# Shaping a nanobody against a Jannaschia methionine sulfoxide reductase

This site on peptide-methionine (R)-S-oxide reductase from Jannaschia mixes greasy helix and strand surfaces with loops bearing charges and exposed backbone. A binder has to cover the nonpolar parts while compensating any polar group it takes out of water.

Target: MTDVSRRALLAALPAGAAATLAPAAMAEGHGDGFQYEIIRTDDEWRALLSDDEYAILREGGTERPKSDPLWDSTEAGMYACKGCDLPVYDARWKVVLDVGFLFYRHAEPDSVMTSIDRSVYGQLGGGTGDDGPVVPEGLSEDDLRALDTLLLIETHCRRCASHLGHILLVQQKLLHCINGTALNFTPETA

Starting nanobody: QVQLQESGGGLVQAGGSLRLSCTTSGFTFSDAIISWFRQAPGEEREFVGAILRLVGLTYYADSVKGRFTISRDNAKNTFYLQMNSLKTEDTAVYYCAANLWFSPSLIDPGYYNYWGQGTQVTVSS

The two are predicted to dock like this:
């Protein structure tokens, strides 16, 4: 059951075709002409990343809650993109929530970029367009406006375009909600 | 504290109908996805259908599409699963679950943070 949903979601995000024809950063629906510093082929990424890391960093997946052991860590240090080692989150901004992801109030300057994650449209029966899932047909304007509150702000590494997670409004706070699988941690006094 | 409680389960003959209720509380800040799952003995939890709590848009598993309908009463914070044309294979414990607005999957139970205790539905031939 869950495997069918993940396969359908992955198929709706044509990562396979994008990975073979264009740099992964361009193919992830960013489309704005930004040129990432690190561009690798899918084979090169698969050689560097485990299957689980690839599914998250390159295909935009989300880890199971509490599966990464760093979700509740309060240790001081720096979290870097696992794909390219760019520092992205300083632990001083980390917020521990009992939800099982890594939350941060701020990213490092010039470390992350954003896009719109429209996966909720695909989950609600929308089709697939050039920039990912499209809005389901037959909705009223009021329903569309309400649905827009469920669009997600995706965040990814500025250097290699690897998916990191999302920026969410949680209890009136804007937080980066990040996959621990996408990060490497270096303790401050290491 | 988000809490969910199912009710309305019972014994029903094949071809019959039954309506389950899910009473919710503790949603204080954002829309949520409310979903029904079911679990037959010896099987994994199976997605049945979902509703966006405030918007009211619905989505159903293929196995129940056209027979089951999810609706809501926002004034009572209650969601309903209307099950029509019931079959013996619909026999299961039915669960109501909630996911906060950042779920990557409607159908994966591992992304639902809040669950009711379940209500038994038995469809006899």
């Amino acid at each position: 059951m869950t495997d069918v949903s993940r396969r359908a979601l992955l198929a709706a995000l044509p990562a396979g075709a994008a990975a073979t024809l264009a740099p992964a950063a361009m193919a992830e629906g960013h489309g704005d002409g930004f040129q990432y510093e690190i561009i690798r082929t899918d084979d090169e990424w698969r050689a560097l990343l485990s299957d689980d890391e690839y599914a998250i960093l390159r295909e935009g997946g989300t880890e199971r809650p509490k599966s990464d052991p760093l979700w509740d860590s309060t240790e001081a240090g720096m979290y870097a993109c696992k794909g390219c080692d760019l520092p992205v989150y300083d632990a001083r901004w980390k917020v521990v929530l009992d939800v099982g992801f890594l939350f941060y109030r701020h990213a490092e300057p010039d470390s992350v970029m954003t896009s719109i994650d429209r996966s909720v449209y695909g989950q609600l029966g929308g089709g697939t367009g050039d920039d990912g899932p499209v809005v389901p047909e037959g909705l009223s304007e009021d329903d569309l406006r309400a649905l827009d509150t469920l669009l997600l702000i995706e965040t990814h590494c500025r250097r290699c375009a690897s998916h990191l997670g999302h920026i969410l409004l949680v209890q009136q706070k804007l937080l980066h909600c990040i996959n621990g699988t996408a990060l490497n941690f270096t303790p401050e006094t290491a | 504290q988000v809490q969910l409680q199912e009710s309305g389960g019972g014994l029903v003959q094949a071809g019959g109908s039954l309506r389950l209720s899910c009473t919710t509380s503790g949603f204080t800040f954002s829309d949520a996805i409310i979903s029904w799952f079911r679990q037959a003995p010896g099987e994994e939890r199976e997605f049945v259908g979902a509703i966006l709590r405030l918007v009211g848009l619905t989505y159903y598993a293929d196995s129940v599409k056209g027979r089951f309908t999810i609706s809501r009463d926002n004034a009572k914070n209650t969601f309903y699963l209307q099950m029509n044309s019931l079959k013996t294979e619909d026999t299961a414990v039915y669960y109501c679950a909630a996911n906060l607005w950042f779920s990557p999957s409607l159908i994966d139970p591992g992304y639902y943070n809040y669950w009711g205790q379940g209500t038994q539905v038995t469809v006899s031939s």

All structures and binding outcomes here are predictions from modelling, with none measured. Numbering runs sequentially along each chain.

Initially, the binder's CDR2 loop lies against target Leu124 and the helix from Asp143 to Leu150, while CDR3 reaches target residues including Thr62, Arg64, Gln123 and Val170. Each mutant is made from, and compared with, the best design so far.

## P104G

Computed binding goes down. In CDR3, Pro104 rests against target Thr62 and makes a backbone hydrogen bond to target Gln123. Glycine may loosen the loop in this background, but the mutant cannot be placed reliably enough to tell.

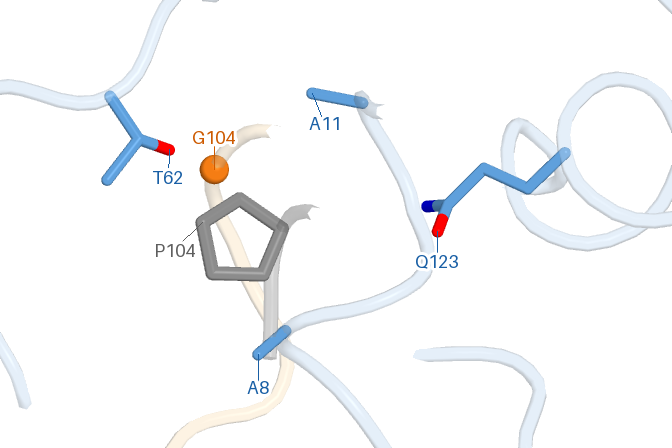
P104G, with the old side chain in gray, the new residue in orange and target Ala8, Ala11, Thr62 and Gln123 in blue. Here and below, any dashes link polar atoms that lie close in one sampled model; the text counts only contacts that most of the models share.

## P104G+S105R

This pair is predicted to be damaging. Besides losing the proline, it puts a long cation in place of binder Ser105, which only grazes target Leu9 and Gln123. Again the binding geometry is too uncertain to interpret, and the starting design stays.

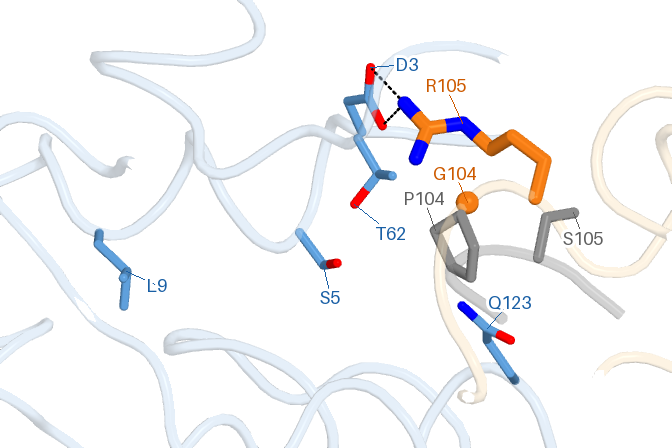
P104G+S105R with target Asp3, Ser5, Leu9, Thr62 and Gln123.

## W101V+N113Q

Computed binding goes up, and both mutations are carried forward. Binder Trp101 touches target Val170, whereas the smaller valine meets Val99, Phe103 and Val170 in a shifted pose. Binder Gln113 also settles against target Val99, which asparagine hardly reaches. A compact residue may let CDR3 seat better, but the credit cannot be divided.

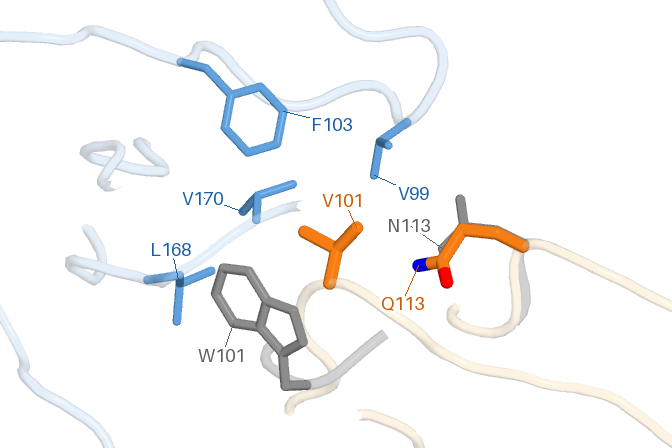
W101V+N113Q with target Val99, Phe103, Leu168 and Val170, the old binder overlaid on the new pose.

## L52F

This CDR2 mutation is predicted to be advantageous and is kept. Phenylalanine retains leucine's contact with target Leu150 and adds Val120, so the larger ring probably helps by bridging two nonpolar helix surfaces. In this design, binder Val101 lies against target Phe101 and Leu168, while binder Phe29 covers target Val99, Phe103 and Val170.

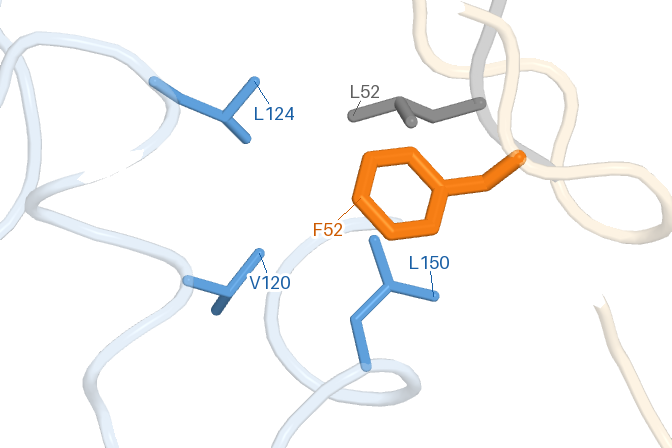
L52F with target Val120, Leu124 and Leu150.

## Y111G+Q113S

Computed binding goes down sharply. In CDR3, Tyr111 hydrogen-bonds to the backbone of target Thr62 and leans on Thr62 and Arg64; glycine merely brushes Pro65. Binder Ser113 trades packing against target Pro65 and Val99 for a hydrogen bond to the Val99 backbone, and binder Ser30 leaves target Leu169. The missing tyrosine is a plausible cause, though it is not isolated here.

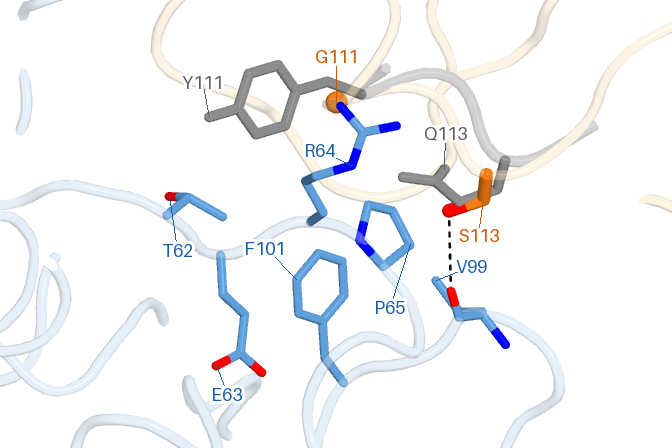
Y111G+Q113S with target Thr62, Arg64, Pro65 and Val99.

## F52P+L57I

Together, these CDR2 mutations are predicted to be damaging. Pro52 holds target Leu150 but loses Val120, while Ile57 keeps leucine's target partners, Leu124, Asp143 and Leu147. The pose moves, bringing binder Val101 onto target Val99, Phe103 and Val170 but costing CDR1 its contacts with Val170 and Gln171. Proline's short reach and constrained backbone may be responsible.

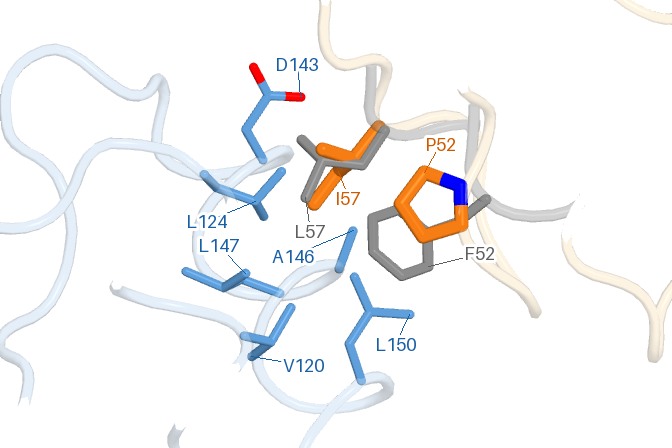
F52P+L57I with target Val120, Leu124, Asp143, Leu147 and Leu150.

## T28K+Y111N

Computed binding drops. In CDR1, Lys28 preserves threonine's packing and backbone hydrogen bond with target Gln171. Binder Asn111, however, loses target Thr62 and scarcely reaches Arg64, while binder Ser103 and Pro104 lose contacts with target Gln123 and Thr62, respectively. That pattern points toward position 111.

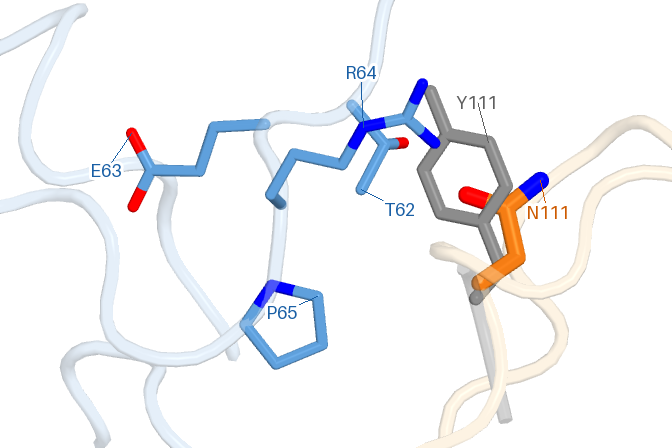
Y111N with target Thr62, Glu63, Arg64 and Pro65.

## Y111L

Leucine is predicted to be damaging. It still touches target Thr62, but without the hydrogen bond or the Arg64 contact, and binder Thr28, Ser30 and Pro104 lose interactions too. This single mutation suggests that hydrophobicity alone cannot replace tyrosine's flat ring and hydroxyl.

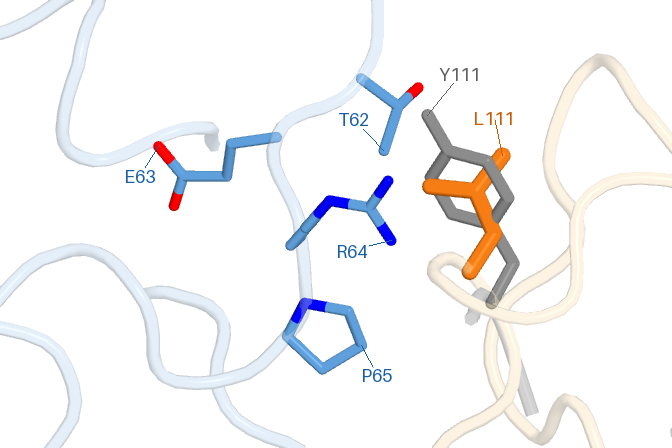
Y111L with target Thr62, Glu63, Arg64 and Pro65.

## L57D

Computed binding falls steeply. Binder Leu57 nestles among target Leu124, Asp143 and Leu147, whereas aspartate only skims Leu124. Backbone hydrogen bonds from binder Thr28 and Pro104 also disappear. A carboxylate is probably a poor match for two leucines and another acid.

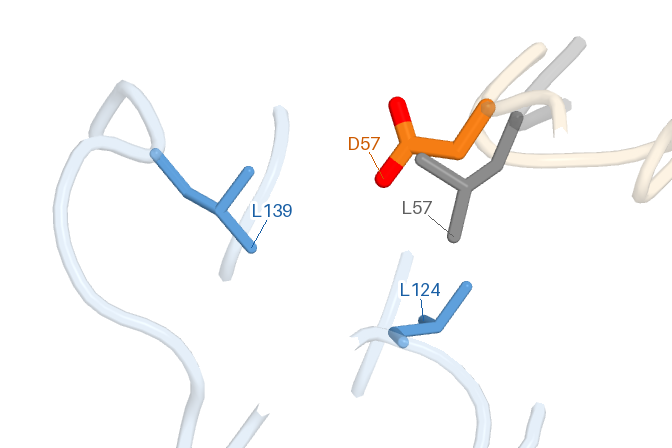
L57D with target Leu124 and Leu139, the old binder overlaid on the new pose.

## F29D+Y111D

This mutant is predicted to be severely damaging. In CDR1, Asp29 abandons phenylalanine's patch of target Val99, Phe103 and Val170 to hydrogen-bond with Gln172, and neighbouring contacts rearrange. Binder Asp111 forms a salt bridge with target Arg64 but loses Thr62. The new polar pairings apparently cannot repay the lost aromatic packing.

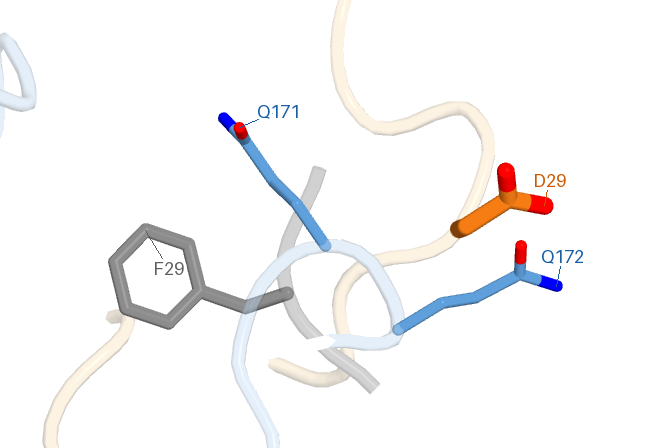
F29D with target Gln171 and Gln172, the old binder overlaid on the new pose.

## F29L+Y59I

The pair is predicted to be tolerated, with no clear gain, and is not kept. Binder Ile59 touches target Leu124 as tyrosine does. Binder Leu29 leaves the target's Val99, Phe103 and Val170 patch, and other CDR1 contacts go, but the pose shifts and binder Val101 moves there from target Leu168. That replacement may explain the even result.

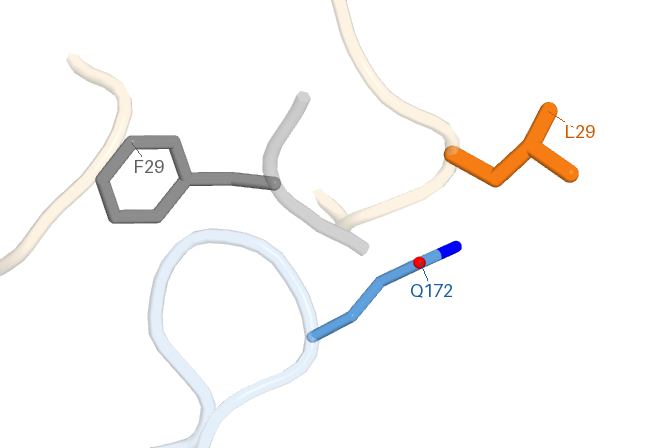
F29L with target Gln172, the old binder overlaid on the new pose.

## L57D+Y111R

Computed binding goes down by a wide margin. No trustworthy pose emerges, so the new contacts are unknown. L57D is already very costly alone, and replacing binder Tyr111 with arginine could add repulsion from target Arg64.

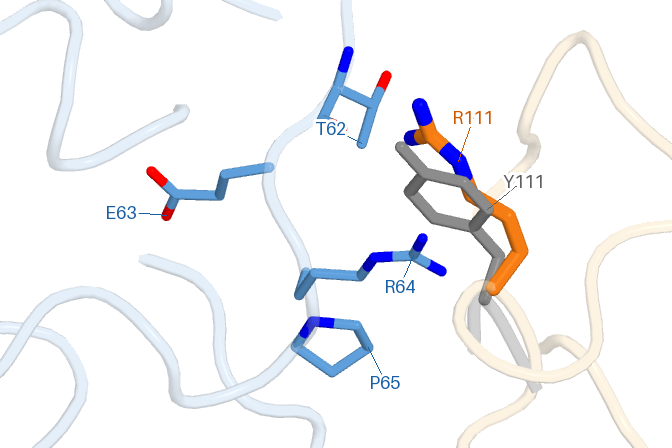
Y111R with target Thr62, Glu63, Arg64 and Pro65, the mutant overlaid on the earlier design's pose.

## L57I+V101I

Computed binding is essentially unchanged, so the best design so far stands. Binder Ile57 keeps leucine's partners and adds target Ala146. Binder Ile101 exchanges target Phe101 and Leu168 for Val99, Phe103 and Val170, while binder Thr28 and Ser30 lose interactions. Both positions remain aliphatic, and gains and losses seem to balance.

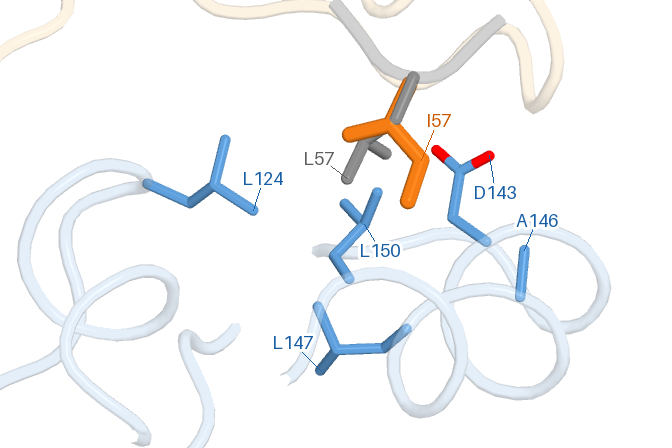
L57I with target Leu124, Asp143, Ala146, Leu147 and Leu150.

## F52A+V101P

These mutations are predicted to be damaging. Binder Ala52 gives up target Val120 and Leu150, retaining only glancing contact with Tyr121 and Leu124. As the pose changes, binder Pro101 leaves target Phe101 and Leu168 for Val120. Binder Val55, Leu57 and Phe102 find new contacts, apparently too little to offset disturbing both hydrophobic sites.

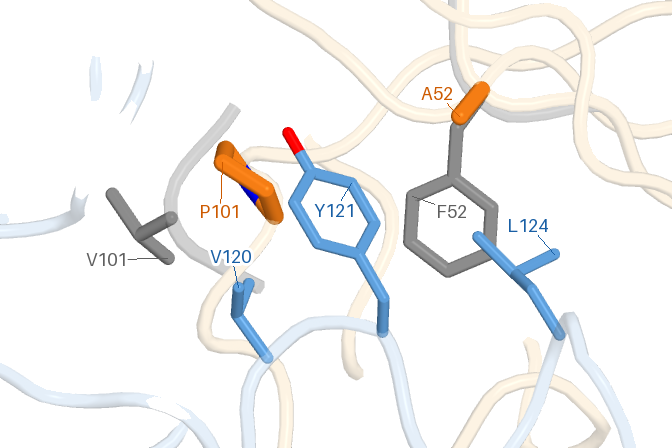
F52A+V101P with target Val120, Tyr121 and Leu124, the old binder overlaid on the new pose.

## P104G+Q113N

Computed binding goes up, making this the best design so far. Binder Gly104 keeps the backbone hydrogen bond to target Gln123. Binder Ser103 takes over proline's contact with target Thr62, and binder Leu106 replaces it as a backbone partner of Gln123. Binder Asn113 swaps packing on target Pro65 and Val99 for a hydrogen bond to the Val99 backbone.

P104G alone is unfavourable in the starting design, which also has Asn113. The only differences here are Phe52 and Val101, so glycine's effect appears to depend on how the rest of the binder sits.

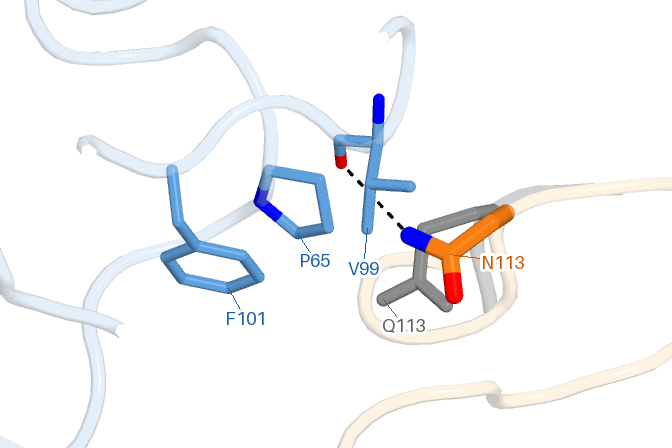
Q113N with target Pro65, Val99 and Phe101.

## S103R+S105R

The two CDR3 arginines are predicted to be damaging. Arg103 keeps target Thr62 and adds Leu152, His166 and a salt bridge to Asp117. But binder Arg105, replacing a serine that grazes target Gln123, brings positive charge close to target Arg64. Binder Phe52 also loses target Val120, and binder Leu106 its hydrogen bond. Repulsion and these losses may outweigh the gains.

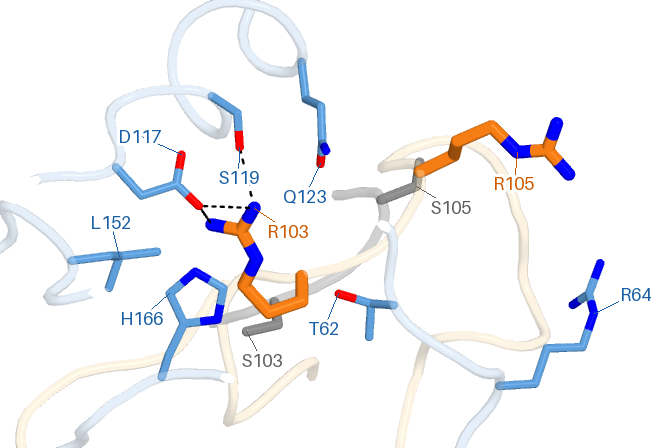
S103R+S105R with target Thr62, Arg64, Asp117, Gln123, Leu152 and His166.

## V101I

Isoleucine is predicted to be tolerated, and valine stays. Both touch target Phe101 and Leu168, although only valine contacts Cys177. The extra carbon seems to buy nothing.

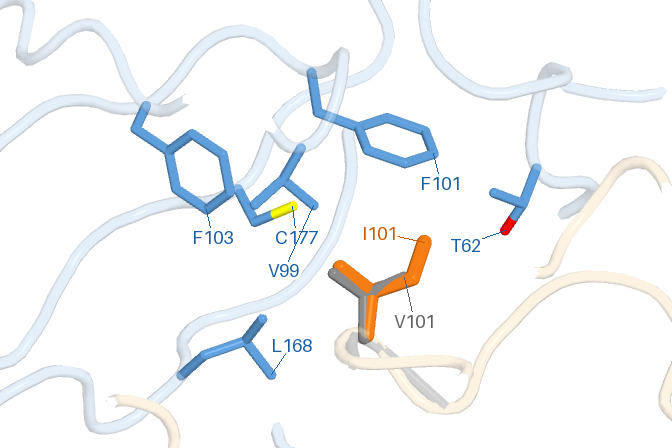
V101I with target Val99, Phe101, Phe103, Leu168 and Cys177.

## D108Y

Computed binding goes down heavily. In CDR3, Asp108 forms a salt bridge with target Arg64, while tyrosine finds no lasting partner. With nothing else mutated, losing that charge pair is the likely cause.

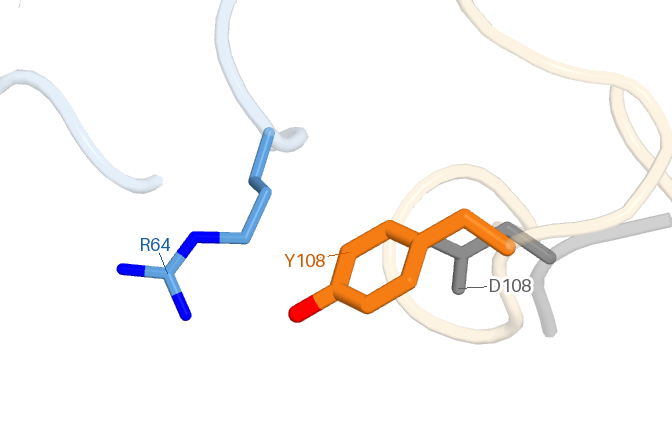
D108Y with target Arg64.

## What this target wants from a binder

The best design overall carries L52F+W101V+P104G, with position 113 back to asparagine. Its computed binding is far better than that of the start, and its interface is modelled with confidence.

Final nanobody: QVQLQESGGGLVQAGGSLRLSCTTSGFTFSDAIISWFRQAPGEEREFVGAIFRLVGLTYYADSVKGRFTISRDNAKNTFYLQMNSLKTEDTAVYYCAANLVFSGSLIDPGYYNYWGQGTQVTVSS

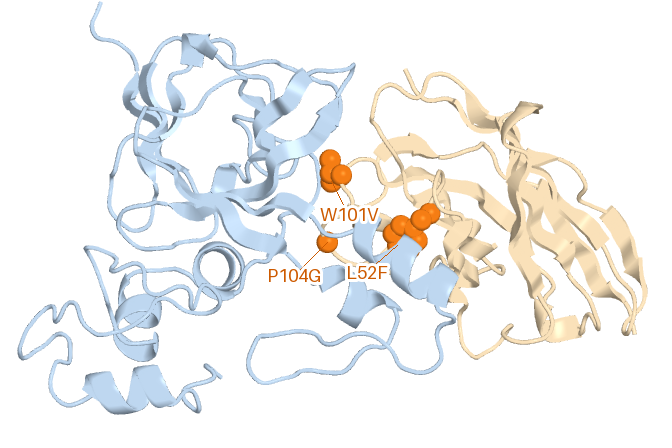
The final complex, with the target in pale blue, the binder in pale orange and side chains that differ from the start as orange spheres.

The predictions favor specific chemistry around target Arg64: an acid at binder position 108 to pair with its charge, and tyrosine at 111 to lie against it and hydrogen-bond to the target's Thr62 backbone.

Against the target's helices, they favor phenylalanine at binder position 52 and an aliphatic residue such as leucine at 57. The strand surface suits valine or isoleucine at binder position 101, with binder Phe29 covering the adjoining patch, though one rearranged mutant manages without that ring. Hydrogen bonds involving backbone complete the modelled interface, joining binder Thr28 and Ser30 to target Gln171 and Leu169, binder Gly104 and Leu106 to target Gln123, and binder Asn113 and Tyr114 to target Val99 and Asp98.

The predictions argue against an acid at binder position 57, small residues at 52, arginines at 103 and 105 together, and replacing Asp108 or Tyr111. Glycine at 104 is favored only in context, and a new salt bridge is worth judging alongside the contacts lost with it.